# Nanobody design against a CGCGG family rSAM-modified RiPP protein

The target is a CGCGG family rSAM-modified RiPP protein from Halobacteria, possibly a single domain of it: MTTDSRPADHDRETPDSATDRVHDTSWSANLEHPRHAADRDLVVSEAVAAVEHTTAGHHVNLVTHGDHGHPETYLYDALAERFDGVAYEYVEQCGCGGHVTRVYVE

Starting nanobody, numbered sequentially along the chain: EVQLVESGGGLVQPGGSLRLSCAASGSIDSFGDMAWYRQAPGKGRELVAGIDFAGFPDYADSVKGRFTISRDNAKNTLYLQMNSLRPEDTAVYYCAFGNGGSLEEDALDYWGQGTLVTVSS

The two are predicted to dock like this:
């Protein structure tokens, strides 16, 4: 049944988005790629995905591109709308220039 | 596409210090996740210390207060300062690099050849 022409040994035929994987530990989601700088809605959608894919008992650091300013102005309402009672805090602006919001997944 | 070159291993007396270096090169951004793992004979690999792309460090409990992780982003080089070395720190130390935002072994796609650290009188 199965043919020999598997799509090669490409575990990364398309680059895996870290926000689409389930993380069984605390981690940091990179939302500072050039595509994020160009598209604030993408930052929001991938931030939501990162939280959805973080297992209970862990946190995710959402590192958002500095060009969109402080995430409280555009991201935190979206987080509160999508996740009932989720705890989060602004941590810092990292040396990478991104704004870091830590979301604690319950 | 990422190459990792470790250096700084060697023989040291208990209580001594060593500084490990790991230079990353190849197809990398300025910011990735980097970690040191170690493997003693007959044991699995375990995280020693690392820094994710955002600069958040993590340390194994057994090395907290003795080891310091740092990174030079301009050189893409990870450093592990190891102080107050003990015989149980004897292991092959591996540098690892990934882009997944995590220091978990499975999230780190690129690994160095390892450098031996021996702590013995």

All structures and binding effects described here are computed predictions, not measurements.

## CDR loops at the target's 21–25 loop and neighbouring strands

Variant E104D is predicted to behave as a compromised binder. Glu104, in the binder's CDR3, rests against target Thr25, whereas Asp104 only grazes Val22, His23 and Thr25. Aspartate keeps the charge but is one methylene shorter, so it makes lighter contact with this target loop. The starting design remains the running best.

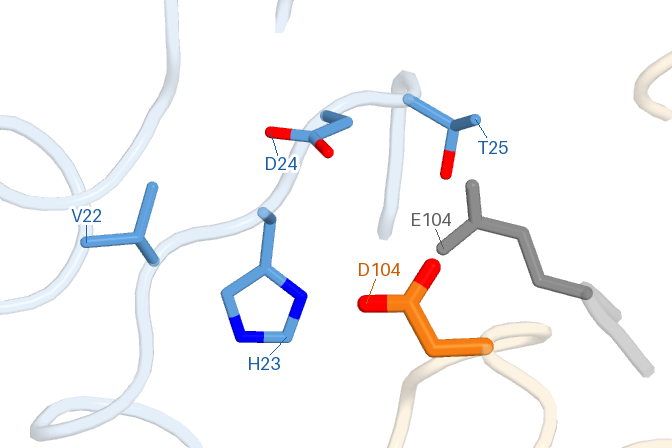
E104D near target Val22, His23, Asp24 and Thr25, with the old side chain in gray, the new one in orange and target residues in blue. The close-ups each come from a single predicted structure, whose polar contacts are dashed; only those that persist from model to model count as bonds in the text.

F31D + G100P in the binder is expected to lower affinity sharply. Before the change, Phe31 in CDR1 lies against target Cys96, and Gly100 in CDR3 brushes target Ala18, His23, Trp27 and Ser28. The variant cannot be placed reliably on the target. Aspartate replaces a hydrophobic ring with a charge and proline restricts the backbone, so either could be responsible. Neither is kept.

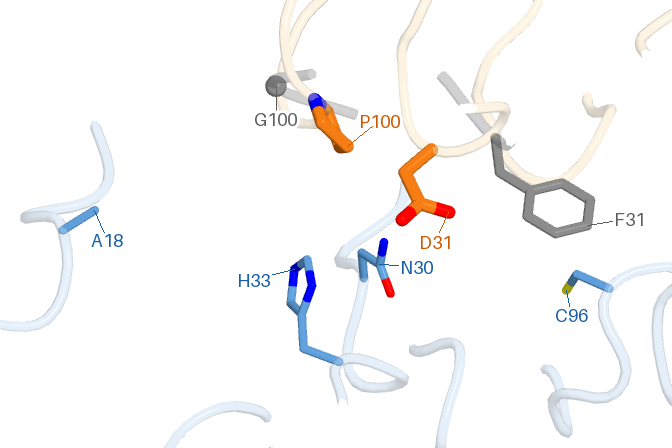
F31D + G100P, shown with target Ala18, Asn30, His33 and Cys96.

The predicted outcome of F53M is a loss of binding. Phe53 in CDR2 covers the target's strand residues Ser28, Ala29, Asn30 and Val63. Met53 meets Asn30, Glu32 and Val63 instead, and the binder shifts. Binder Asn99 gains a hydrogen bond to target Asn30 and a contact with His33, but Phe31 leaves target Cys96, and binder Phe56 leaves target Val91 and Val100. A flat ring probably anchors the pose better than a flexible chain, and Phe53 stays.

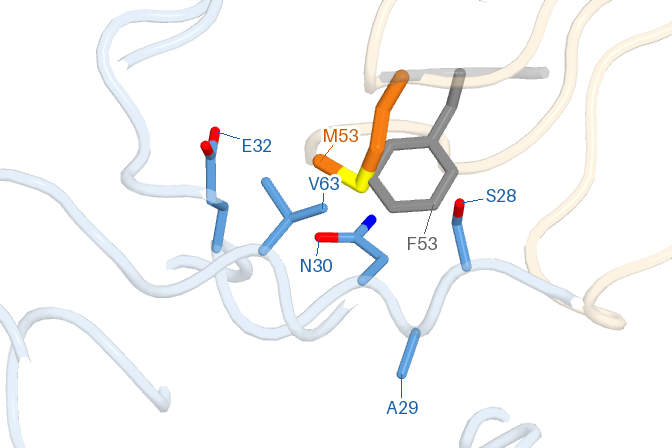
F53M beside target Ser28, Ala29, Asn30, Glu32 and Val63.

By prediction, the binder with G100S should bind more avidly than the running best. Like glycine, Ser100 only skims target Ala18, Trp27 and Ser28, and it trades a faint contact with His23 for one with Arg21. These contacts do not explain the gain, though serine may steady CDR3 while adding little bulk. G100S joins the running best.

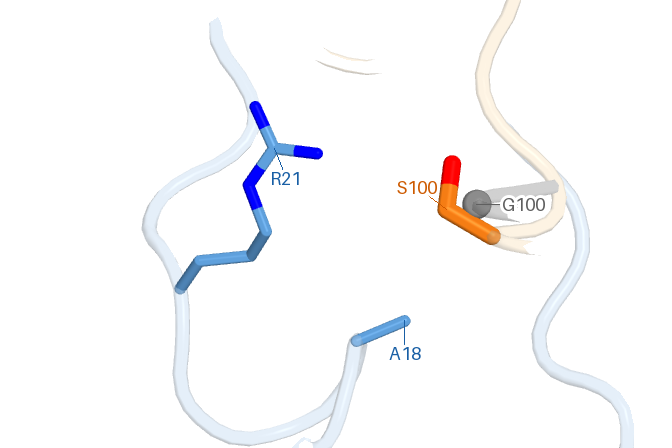
G100S beside target Ala18 and Arg21.

If we introduce F53I + E104D, the model shows much looser binding. Ile53 keeps target Ser28, Asn30 and Val63 but loses Ala29. In the running best, Glu104 leans on target Thr25 and hydrogen-bonds to the backbone of Asp24, despite their like charges. Asp104 has no lasting contact.

The binder shifts, bringing its Asp29 against target Pro34 and letting its Ser30 and the Phe31 backbone hydrogen-bond to target Asn30. Meanwhile, Phe56 loses target Val100, and binder Gly101 loses its backbone hydrogen bond to target Ser28. The new CDR1 contacts apparently cannot make up for this, and both mutations are dropped.

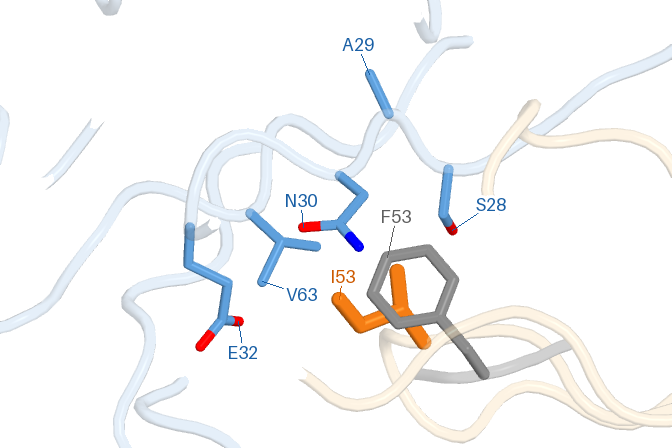
F53I beside target Ser28, Ala29, Asn30, Glu32 and Val63.

## CDR3 around target Ala18 and Arg21, with CDR2 alongside

The A107W variant is predicted to leave the binder about as able to bind the target as before. Ala107 in CDR3 hardly reaches target Arg21, while Trp107 lies against Ala18 in a helix and against Arg21 and His23 in the following loop. A broad indole ring suits such neighbours, yet the added contact brings no clear benefit here. The running best is unchanged.

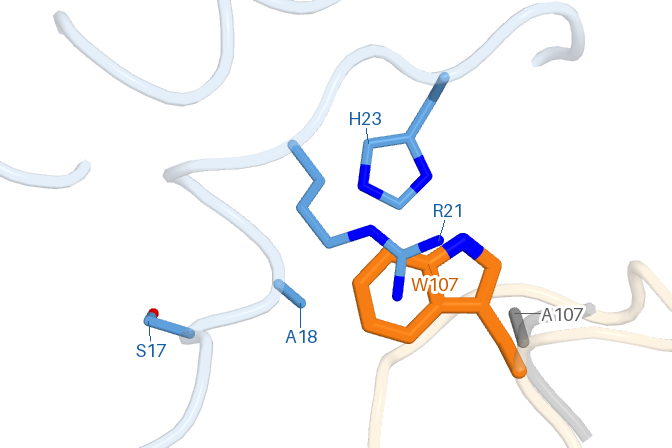
A107W beside target Ser17, Ala18, Arg21 and His23.

Variant S100R behaves as a poorer binder in the model. Ser100's light contacts with target Ala18, Arg21, Trp27 and Ser28 give way to a backbone hydrogen bond with target Ser17, and the pose moves. Arginine may be too long for this site, or its charge may sit badly near Arg21. Ser100 is retained.

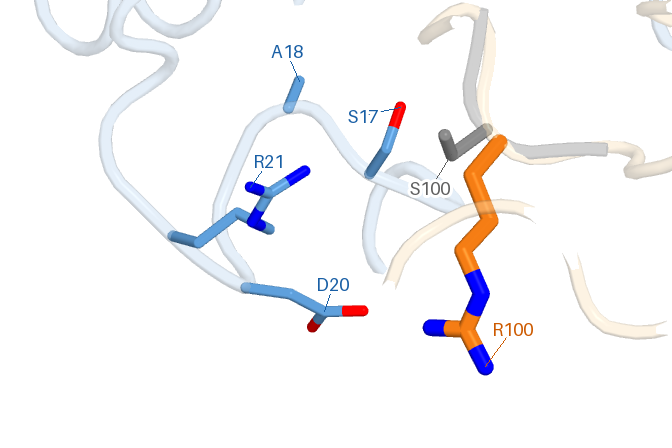
S100R beside target Ser17, Ala18, Asp20 and Arg21.

F53L + E104N is expected to reduce affinity greatly. The pair removes the ring that covers target Ser28, Ala29, Asn30 and Val63, along with the glutamate that reaches Asp24 and Thr25. No dependable binding pose emerges. Leucine is hydrophobic but not flat, and asparagine is shorter than glutamate and neutral. Their effects cannot be separated, and neither is carried forward.

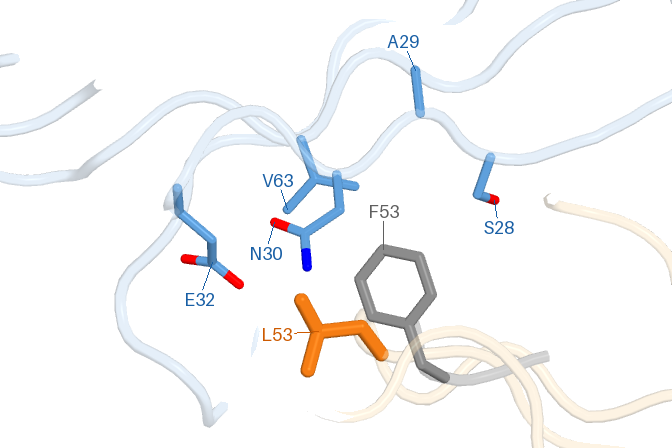
F53L beside target Ser28, Ala29, Asn30, Glu32 and Val63.

The computed outcome of A107W + L108F is a gain in binding. Trp107 again extends alanine's faint contact with target Arg21 across Ala18, Arg21 and His23. Binder position 108 has no consistent target contact as either leucine or phenylalanine. Since A107W alone makes little difference, L108F appears to tip the balance indirectly, perhaps by supporting the shape of CDR3. Both mutations join G100S in the running best.

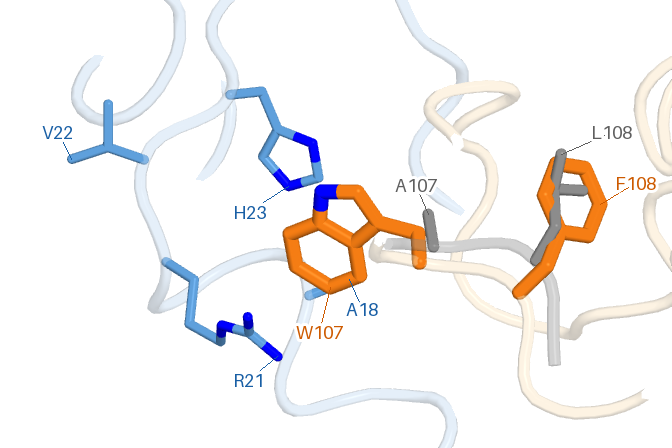
A107W + L108F, shown with target Ala18, Arg21, Val22 and His23.

## CDR3 along target residues 18–28

The binder with G101A should bind far less avidly than the running best, according to the prediction. Gly101 forms a backbone-to-backbone hydrogen bond with Ser28 on a target strand. Ala101 loses that bond and merely brushes target His23, and the binder adopts a different pose. Even a methyl group may block this close approach, or the loop may need backbone angles that favor glycine. Gly101 stays.

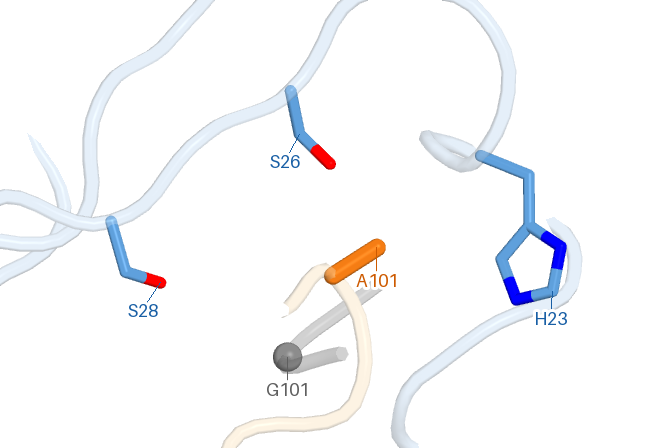
G101A beside target His23, Ser26 and Ser28.

With S100T + S102G introduced, we see much looser predicted binding. Ser100 lightly touches target Ala18, Trp27 and Ser28, but Thr100 keeps only Ala18. Binder Ser102 grazes target His23, Thr25 and Trp27, while Gly102 keeps only Trp27. Such faint contacts hardly account for so large a loss. Branching on one side of Gly101 or added flexibility on the other could disturb the loop, and both serines are kept.

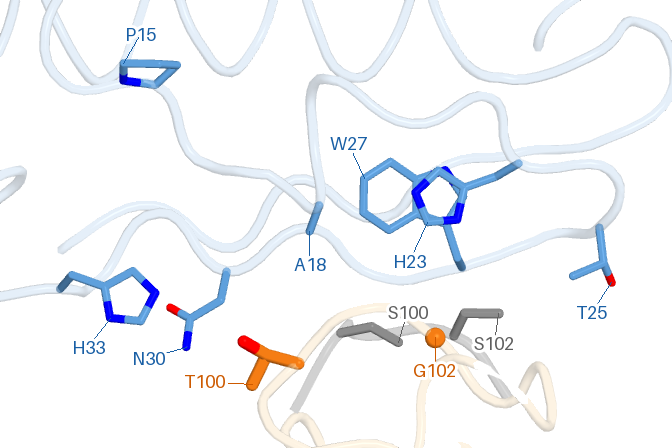
S100T + S102G, shown with target Ala18, His23, Thr25, Trp27 and Asn30.

The E104D variant, now made alongside Ser100, Trp107 and Phe108, is predicted to leave the binder better able to bind the target. Glu104 rests on target Thr25, and Asp104 only just reaches it, so the contacts do not explain the gain. The same mutation is unfavorable in the starting design, which suggests that the preferred side-chain length depends on the rest of CDR3. E104D enters the running best.

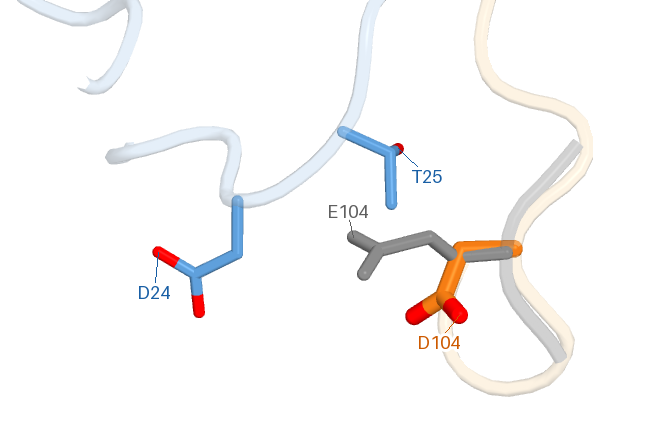
E104D beside target Asp24 and Thr25.

Variant W107A is modelled as a weaker binder. The tryptophan's contacts with target Ala18, Arg21 and His23 vanish, and alanine makes no lasting contact in their place. Binder Asp104 gains a hydrogen bond to target Thr25, which does not compensate. The indole therefore appears to contribute in this version of CDR3, although it makes little difference when first added alone. Trp107 stays.

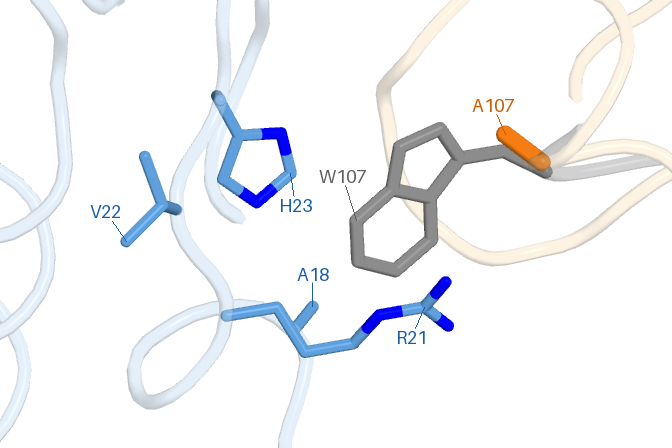
W107A beside target Ala18, Arg21, Val22 and His23.

## CDR2 on the target's strands and CDR3 near its helix

F56W is expected to lower affinity for the target steeply. Phe56 in CDR2 sits on the target's strand residues Asn61, Val91 and Val100. Trp56 keeps Asn61 and Val100 but loses Val91. The larger, more polar indole probably fits this mostly hydrophobic patch less well than a phenyl ring, so Phe56 is retained.

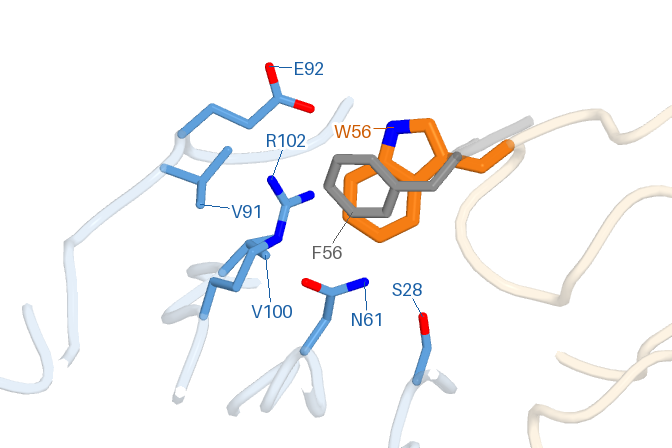
F56W beside target Ser28, Asn61, Val91, Glu92, Val100 and Arg102.

The predicted outcome of F53Q + S100G is a large loss of binding. Phe53 no longer covers target Ser28, Ala29, Asn30 and Val63, and the serine that skims Ala18, Trp27 and Ser28 is also gone. The model finds no trustworthy placement for this variant. Gly100 is compatible with the starting pose, which makes the polar, flexible Gln53 the likelier cause, though it is not tested alone. Neither mutation is kept.

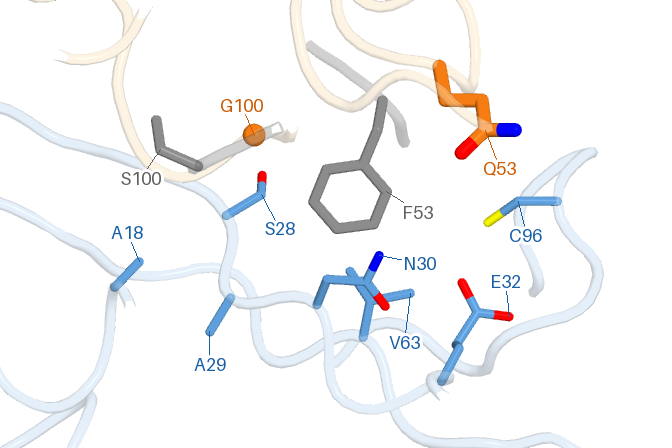
F53Q + S100G laid onto the earlier design's pose, with target Ala18, Ser28, Ala29, Asn30 and Val63.

The binder with S100E + W107A is expected to bind much less avidly than the running best. Glu100 replaces serine's light contacts with a salt bridge to target Arg21. Ala107 again gives up target Ala18, Arg21 and His23, and Asp104 again hydrogen-bonds to Thr25. The loss exceeds that of W107A alone, so glutamate seems to add a cost despite its salt bridge, perhaps because this site prefers a small residue. Both mutations are dropped.

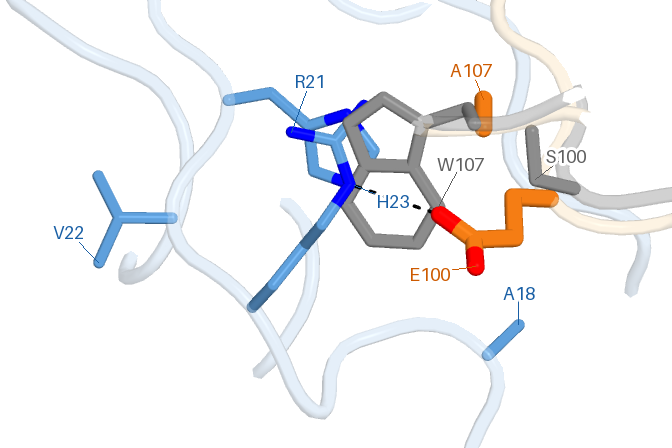
S100E + W107A, shown with target Ala18, Arg21, Val22 and His23.

## What the target wants from a binder

The best design overall carries G100S + E104D + A107W + L108F. It has a confidently modelled interface and is predicted to bind far better than the starting nanobody.

Its sequence: EVQLVESGGGLVQPGGSLRLSCAASGSIDSFGDMAWYRQAPGKGRELVAGIDFAGFPDYADSVKGRFTISRDNAKNTLYLQMNSLRPEDTAVYYCAFGNSGSLDEDWFDYWGQGTLVTVSS

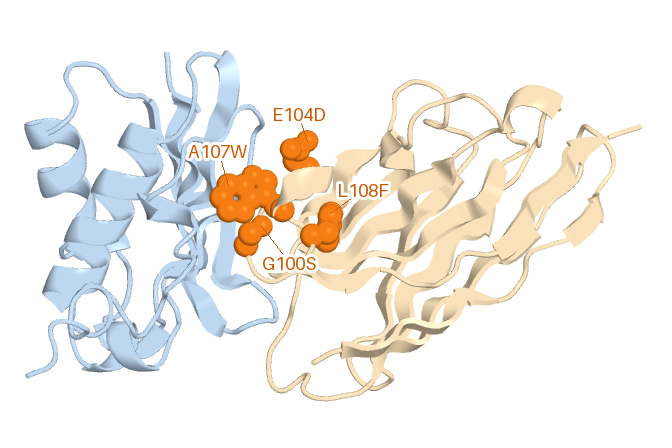
The final complex, with the target in pale blue, the binder in pale orange and the side chains that differ from the start as orange spheres.

The predictions favor phenyl rings on the target's strands: binder Phe53 over Ser28, Ala29, Asn30 and Val63, and binder Phe56 over Asn61, Val91 and Val100. Every design with a non-aromatic residue at 53 fares worse, as does the one with tryptophan at 56. Binder Phe31 on target Cys96 and the hydrogen bond from binder Asp52 to target Ser28 persist in the best design, though neither is tested in isolation.

In CDR3, the predictions favor glycine at 101 for its backbone bond to target Ser28, with a small serine on either side. Long, charged residues at binder position 100 are disfavored, even when they form a salt bridge. Trp107 is preferred over the target's Ala18, Arg21 and His23 when accompanied by Phe108, which seems to act indirectly. Asp104 is favored only in this remodelled loop. Above all, the predictions argue against mutations that displace the CDR2 rings or break the Gly101 bond, even if new contacts form elsewhere.